Nanobody designs against mitochondrial inner membrane protease subunit 2

The target is mitochondrial inner membrane protease subunit 2 from Pentapetalae.

Target sequence: MVSLPTWFRYIVHKLEYSATISWKNYQGGQITDRELRDAVWKNLFQGKLTYLHWNKGQEMAPSIGAQGGTLLVRKIPAADPSAVFFQGYTKIELDAYEYACFVGDVVVLKDPEKADNYLVRRLAAIEGYEMLSTDEKDEPFVLEKDECWVLADNESLKPKEANDSRKFGPVSMTDIVGRVIYCLRTAVDHGPVQNSHSSMRKDTPVLQVELDVDEMAKNHKA

Starting nanobody, numbered sequentially along the chain: QVQLVESGGGLVQAGGSLRLSCAASGRTFSIDFMGWFRQAPGKEREFVAAIKLSGGRTYYADSVKGRFTISRDNAKNTVYLQMNSLKPEDTAVYYCAAGTYGITSREPSFYNYWGQGTQVTVSS

The two are predicted to dock like this:
Amino acid sequence: MVSLPTWFRYIVHKLEYSATISWKNYQGGQITDRELRDAVWKNLFQGKLTYLHWNKGQEMAPSIGAQGGTLLVRKIPAADPSAVFFQGYTKIELDAYEYACFVGDVVVLKDPEKADNYLVRRLAAIEGYEMLSTDEKDEPFVLEKDECWVLADNESLKPKEANDSRKFGPVSMTDIVGRVIYCLRTAVDHGPVQNSHSSMRKDTPVLQVELDVDEMAKNHKA
Amino acid sequence: QVQLVESGGGLVQAGGSLRLSCAASGRTFSIDFMGWFRQAPGKEREFVAAIKLSGGRTYYADSVKGRFTISRDNAKNTVYLQMNSLKPEDTAVYYCAAGTYGITSREPSFYNYWGQGTQVTVSS
Repeated sequence: MVSLPTWFRYIVHKLEYSATISWKNYQGGQITDRELRDAVWKNLFQGKLTYLHWNKGQEMAPSIGAQGGTLLVRKIPAADPSAVFFQGYTKIELDAYEYACFVGDVVVLKDPEKADNYLVRRLAAIEGYEMLSTDEKDEPFVLEKDECWVLADNESLKPKEANDSRKFGPVSMTDIVGRVIYCLRTAVDHGPVQNSHSSMRKDTPVLQVELDVDEMAKNHKA
Repeated sequence: QVQLVESGGGLVQAGGSLRLSCAASGRTFSIDFMGWFRQAPGKEREFVAAIKLSGGRTYYADSVKGRFTISRDNAKNTVYLQMNSLKPEDTAVYYCAAGTYGITSREPSFYNYWGQGTQVTVSS
């Protein structure tokens, strides 16, 4: 049974997500003011904040398991500040950051080298971070606007085999589509994913309301 | 698996010096970088210094540049942090860290292994 405080926190997250997505369409000129309001209410009541993602491969072992896993992924709107509903609160770091990824988060991103493919990697650095040394160059550089650096967790893989930023360089924050919050490896081996402290606090009510281990196990066999 | 053990922490008066050591053991052949982070009570873990084990290139936080020196002894799989001109603001738990990714940054996410930490206290 979900507590009343948890339920209120969850509804706030749903409202913010619904408004953010609808505002993005409104700024693009695709909907009117009335349609914006209707979309916010529709998404609030009909949508989930999460979806299931099957991940195969050893790149995120041991965090996700070498033989694959069924992942509960929290949807993340694009990190572009102009796409968020509360753009008028630019002094408050919460507009984009309520749904933004933090360093340390396990994220789902579009594969920069293969269309229609998604990777699961750990966010290691974002815009403004100084990269002190790289395998290909020993020259410091600073990640530019909307750039981020993602890494595989598996230490046994060589940089080129890990299929992460050590191979393909920085990726766009807009290619991140979600944060992995829970992993099921088997019906009896499952648990939360270790993400940044900030993200785990924000994801707690979403996990408490939307986690359905039985549904994850059913889809795992698929 | 790599284990890191720090030593050399303690109490020192402002203006004094300490030398921290971090010995690595286990599968140390895979380590590309070693470094030091520190964490004061109620604050986040902060980058102090790092050294690339091949070639010896060093990196420092602005707050310690000129006062701290990181060095290495690859034969002993050990790195050192010589801390001079210590200030009360340097008071923290100092953590040794090692990275195996072939890349490093000021961010803790680029370091796979961490020591237990050693307390450094600088009295005024």

All structures and outcomes below come from computation, and none is measured.

1. The edits T104H and Y113P fall in the binder's CDR3. T104 pairs backbone to backbone with target strand residue L132, and Y113 hydrogen-bonds to target E155. Judged against the starting design, this variant's predicted hold is looser. No reliable pose emerges. Proline cannot replace the tyrosine's hydrogen bond, although either edit could be responsible. The starting sequence remains the working design.

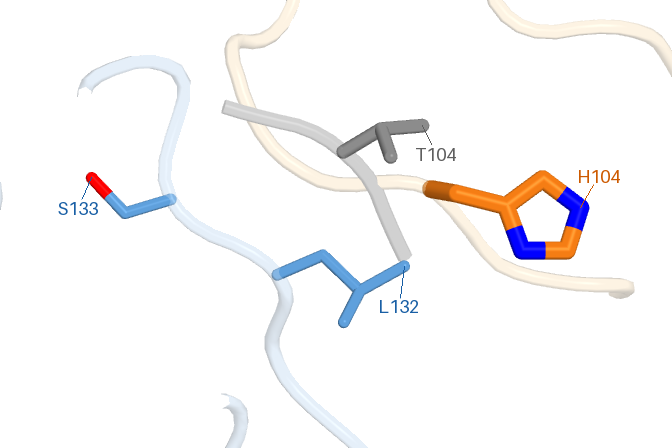
T104H beside target L132 and S133, with the old side chain gray, the new one orange and target residues blue. In every panel, a dashed line is a polar contact in that particular model; the text counts only contacts that most of the models share.

2. This design combines T104M, E107Q, F110P and Y111N in CDR3. T104 pairs with target L132, E107 rests on Y129, F110 lies against A124, A125, M131, W149 and L151, and Y111 has no lasting contact. Should the binder carry these edits, its affinity is predicted to rise. The pose shifts: P110 meets target V103, N111 reaches A124, and binder R57 gains a salt bridge to E139. M104 keeps the strand pairing, while Q107 adds a hydrogen bond to the target's E130 backbone. Removing a negative charge beside that glutamate may help, but no edit is isolated. This becomes the working design.

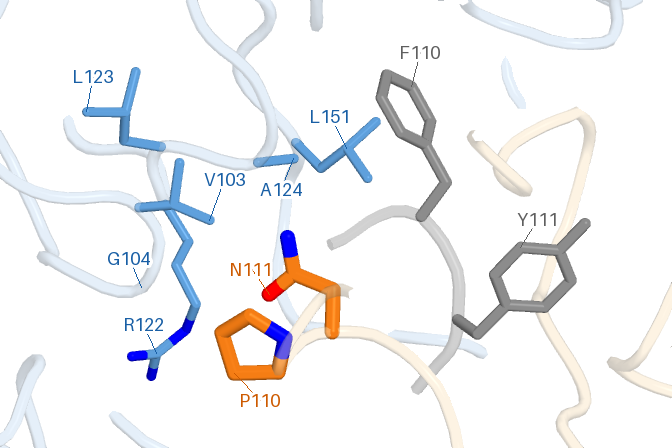
F110P and Y111N near target V103, L123, A124 and L151, with the old binder overlaid on the new pose.

3. The edits are T100H, Y101I, S105L and R106Y. T100 grazes target E155, Y101 lies against P159 and R166, S105 rests on M131, and R106 forms a backbone pair and a salt bridge with E130. The predicted effect on the binder's hold is a loosening. The complex cannot be placed with confidence. Losing the charge that complements E130 is one plausible cause, and the edits are dropped.

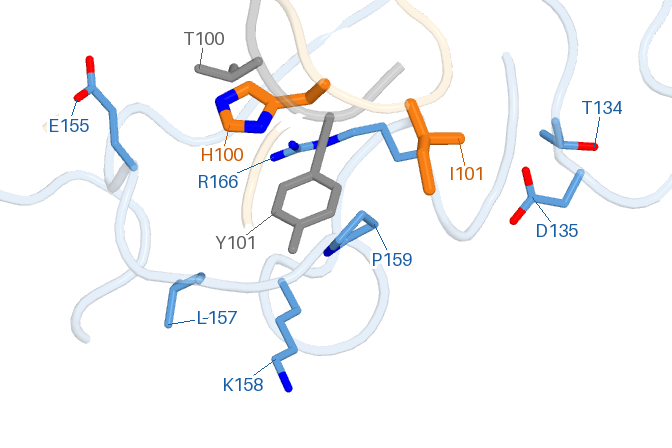
Y101I and T100H near target E155, P159 and R166.

4. R106K and Q107F alter neighbors that both hydrogen-bond to the target's E130 backbone; Q107 also rests on Y129. Against the working design, the modelled hold is much looser. No dependable pose results. Lysine keeps the positive charge, so charge alone appears insufficient: arginine's shape or glutamine's amide may matter. Neither edit is kept.

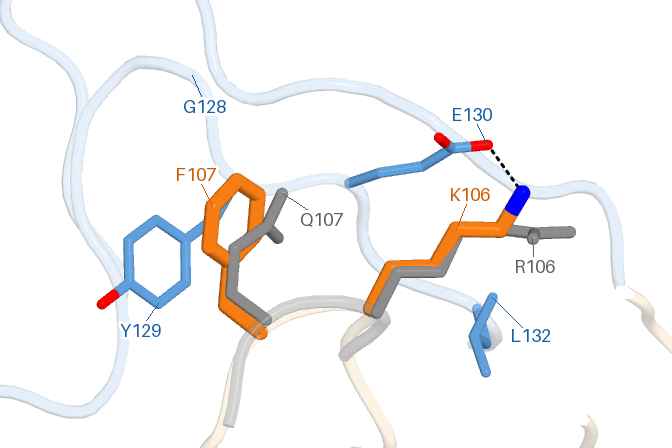
R106K and Q107F beside target Y129, E130 and L132.

5. This design carries Y101A, G102R, I103V and Y113Q. Y101 contacts target P159 and R166, G102 skims S133 to D135, I103 touches L151, and Y113 bonds to E155. With these edits, affinity is expected to fall sharply. The pose is uncertain. Alanine and valine offer less packing surface, and arginine may crowd a turn that suits glycine. The working design stands.

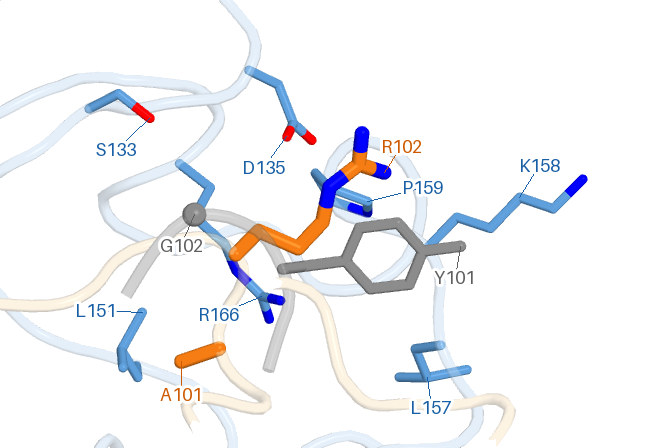
G102R and Y101A overlaid on the earlier pose, near target S133, D135, P159 and R166.

6. S30M in CDR1 and A50G in CDR2 accompany G102L and I103R. S30, A50 and G102 only brush the target, at E155, L132 and S133 to D135 respectively, while I103 sits against L151. The computed effect is a much looser hold. No trustworthy pose is found. Bulk at 102 may again be the problem, or arginine may be unwelcome at a hydrophobic contact. The edits are discarded.

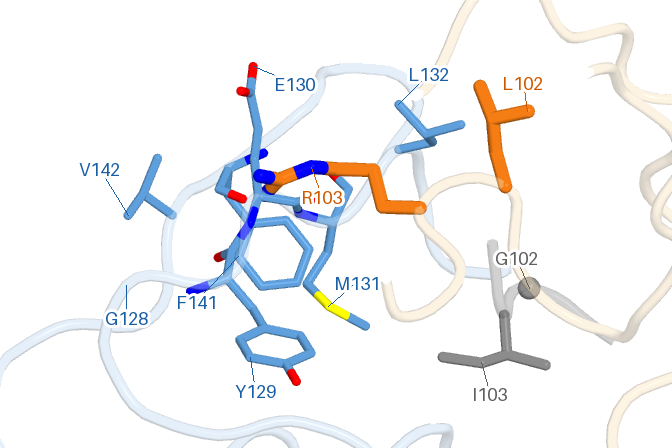
I103R and G102L overlaid on the earlier pose, near target M131, L132 and F141.

7. The edits are R27G and F33L in CDR1, K52G in CDR2, and Y113Q. R27 hydrogen-bonds to target S156 and Y113 to E155, while F33 and K52 lightly touch the stretch from L132 to T134. Relative to the working design, the predicted hold is neither firmer nor looser. G27 loses its contact and G52 merely grazes T134, but L33 settles against L132 and T134. Q113 preserves the E155 bond, and binder Y59 gains one to the S133 backbone. Gains and losses may cancel, and the working design is retained.

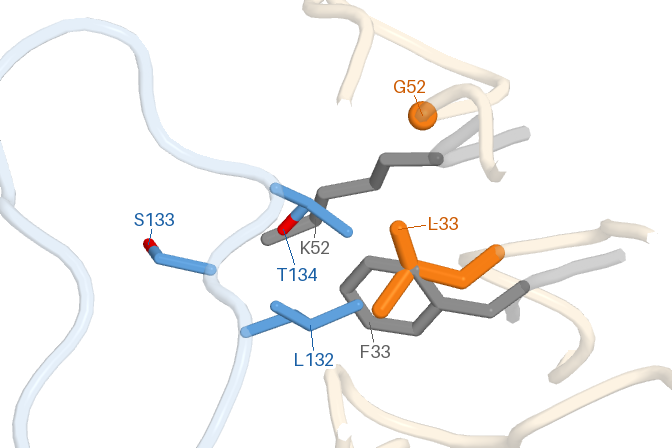
F33L and K52G beside target L132, S133 and T134.

8. The single edit P110E replaces the CDR3 proline that rests on target V103. Should the binder carry it, affinity is predicted to fall. No convincing pose is obtained. Glutamate probably suits the nonpolar valine poorly, and the loop also loses proline's rigidity. P110 stays.

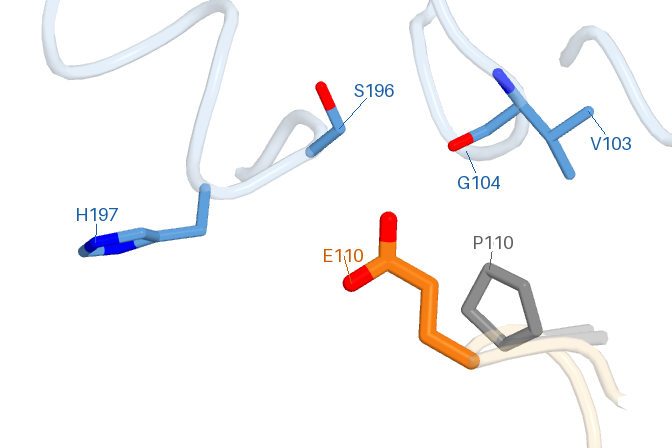
P110E near target V103, G104, S196 and H197.

9. This design combines T100P, Y101F, S105G and Y113N. T100 and Y113 flank target E155, Y101 contacts P159 and R166, and S105 lies on M131. The modelled effect on the hold is a large loosening. The binder's placement is unreliable. Every edit removes a hydroxyl, and proline and glycine may disturb the loop's shape, but these effects cannot be separated. None is carried forward.

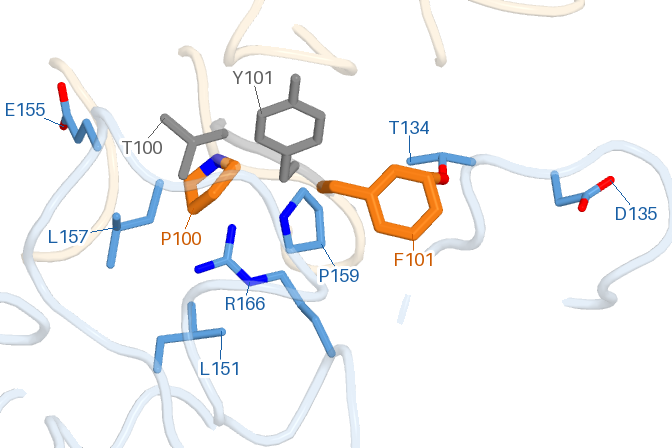
Y101F and T100P near target E155, P159 and R166.

10. Y101K alone replaces the CDR3 tyrosine lying against target P159 and R166. Judged against the working design, the predicted hold is much firmer. K101 packs against L151 and R166 and hydrogen-bonds to the A152 backbone. Binder D32, F33 and K52 close on target T134, although F47 and I103 lose contacts. Lysine likely fits because its flexible chain packs while its amine reaches a backbone carbonyl, which the isoleucine, alanine and phenylalanine tried earlier cannot do. The edit joins the working design.

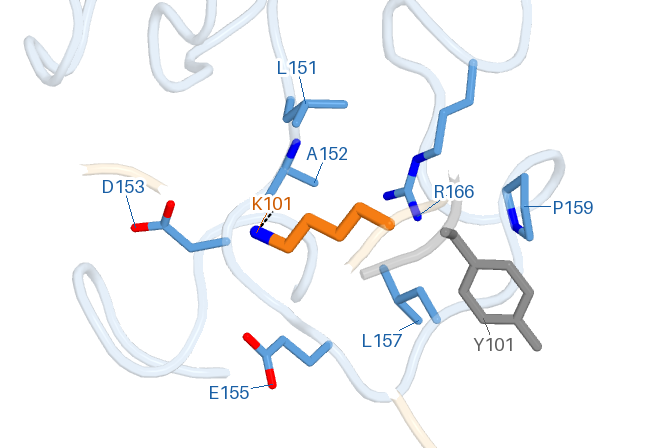
Y101K among target L151, A152, D153 and R166.

11. Q107R changes the glutamine that rests on target Y129 and bonds to the E130 backbone. With this edit, affinity is expected to fall steeply. R107 still contacts Y129 but bonds to the G128 backbone instead. Binder S105 leaves target M131, while K101 gains a bond to the D153 backbone. The longer side chain may pull the loop away from the strand, though these contacts hardly explain so large a loss. Q107 stays.

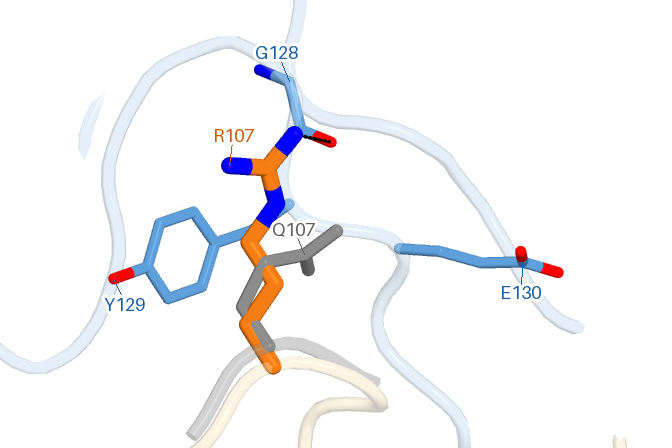
Q107R beside target G128, Y129 and E130.

12. M104T restores the starting residue at the backbone pair with target L132, and Y113S shortens the side chain bonded to E155. The computed effect is a far looser hold. No pose is well supported. Threonine makes the same pairing in the starting design, so suspicion leans toward serine being too short to reach E155, though methionine may matter in the shifted pose. Both edits are dropped.

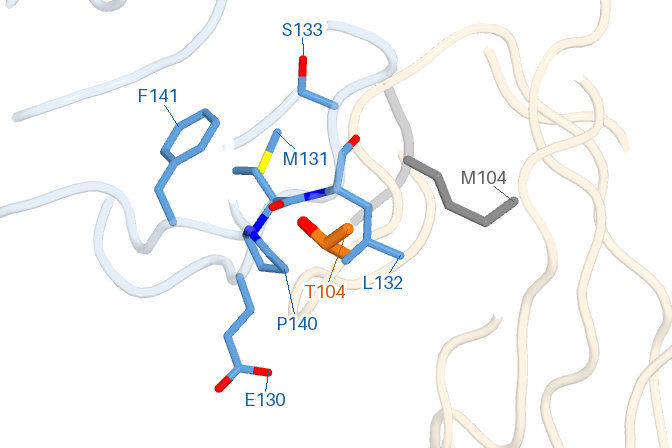
M104T overlaid on the earlier pose, near target M131, L132 and S133.

13. S30I alters a CDR1 residue that grazes target E155, and G99A a CDR3 residue with no persistent contact. Compared with the working design, the modelled hold is firmer. I30 now packs against E155, and binder I103 gains contact with target F141. A99 still makes no steady contact. Isoleucine may cover the glutamate's nonpolar stem while alanine stiffens the loop, but their shares are unknown. Both enter the working design.

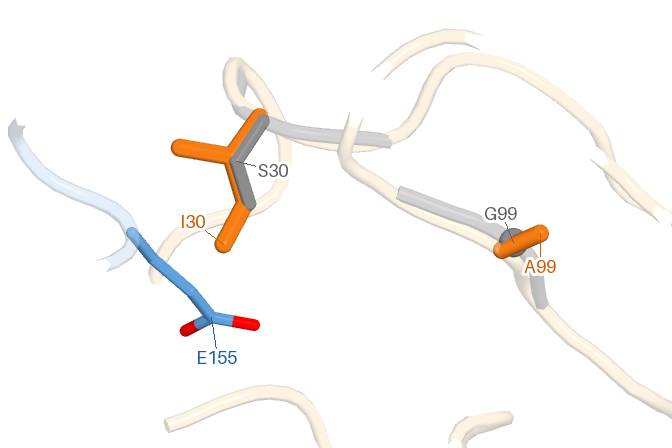
S30I and G99A with target E155.

14. The edits are F33Y, A50G, T100I and N111Y. F33 lies along target L132 to T134, and A50 brushes L132. T100 now hydrogen-bonds to E155, and N111 to the L123 backbone. Should the binder carry these edits, affinity is predicted to fall greatly. The model settles on no reliable pose. Isoleucine cannot keep the E155 bond, and the tyrosines may crowd their sites. The working design is unchanged.

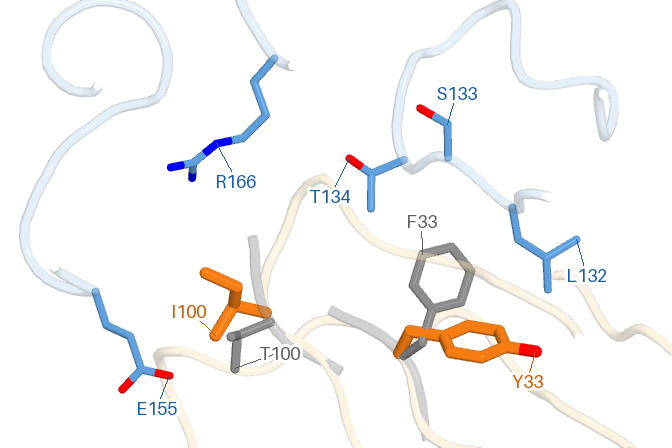
F33Y and T100I overlaid on the earlier pose, near target L132, T134 and E155.

Design 13 is the best overall and is predicted to bind far more strongly than the start, with a confidently modelled interface. It carries S30I, G99A, Y101K, T104M, E107Q, F110P and Y111N.

Final sequence: QVQLVESGGGLVQAGGSLRLSCAASGRTFIIDFMGWFRQAPGKEREFVAAIKLSGGRTYYADSVKGRFTISRDNAKNTVYLQMNSLKPEDTAVYYCAAATKGIMSRQPSPNNYWGQGTQVTVSS

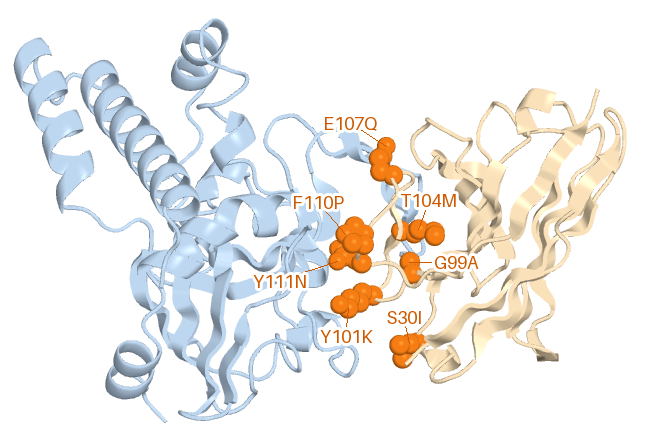
The whole final complex, with the target pale blue, the binder pale orange and side chains that differ from the start as orange spheres.

The predictions favor a CDR3 that runs along the target's E130 to T134 stretch, with backbone bonds from binder G102, M104 and R106, and a hydrophobic I103 against target M131, F141 and W149. Single edits give the clearest preferences: lysine at binder 101 to reach the target's A152 and D153 backbone, glutamine over arginine at 107, and proline over glutamate at 110.

Less directly, the models favor hydrogen-bonding side chains at binder 100 and 113 and a nonpolar one at 30, all around target E155, and asparagine at 111 for the L123 backbone. Binder K52 and R57 complement the acidic target loop at D138 and E139. Bulk at 102, charge at 103, replacement of R106, and short side chains or proline at 113 appear best avoided, although each is tested only alongside other edits.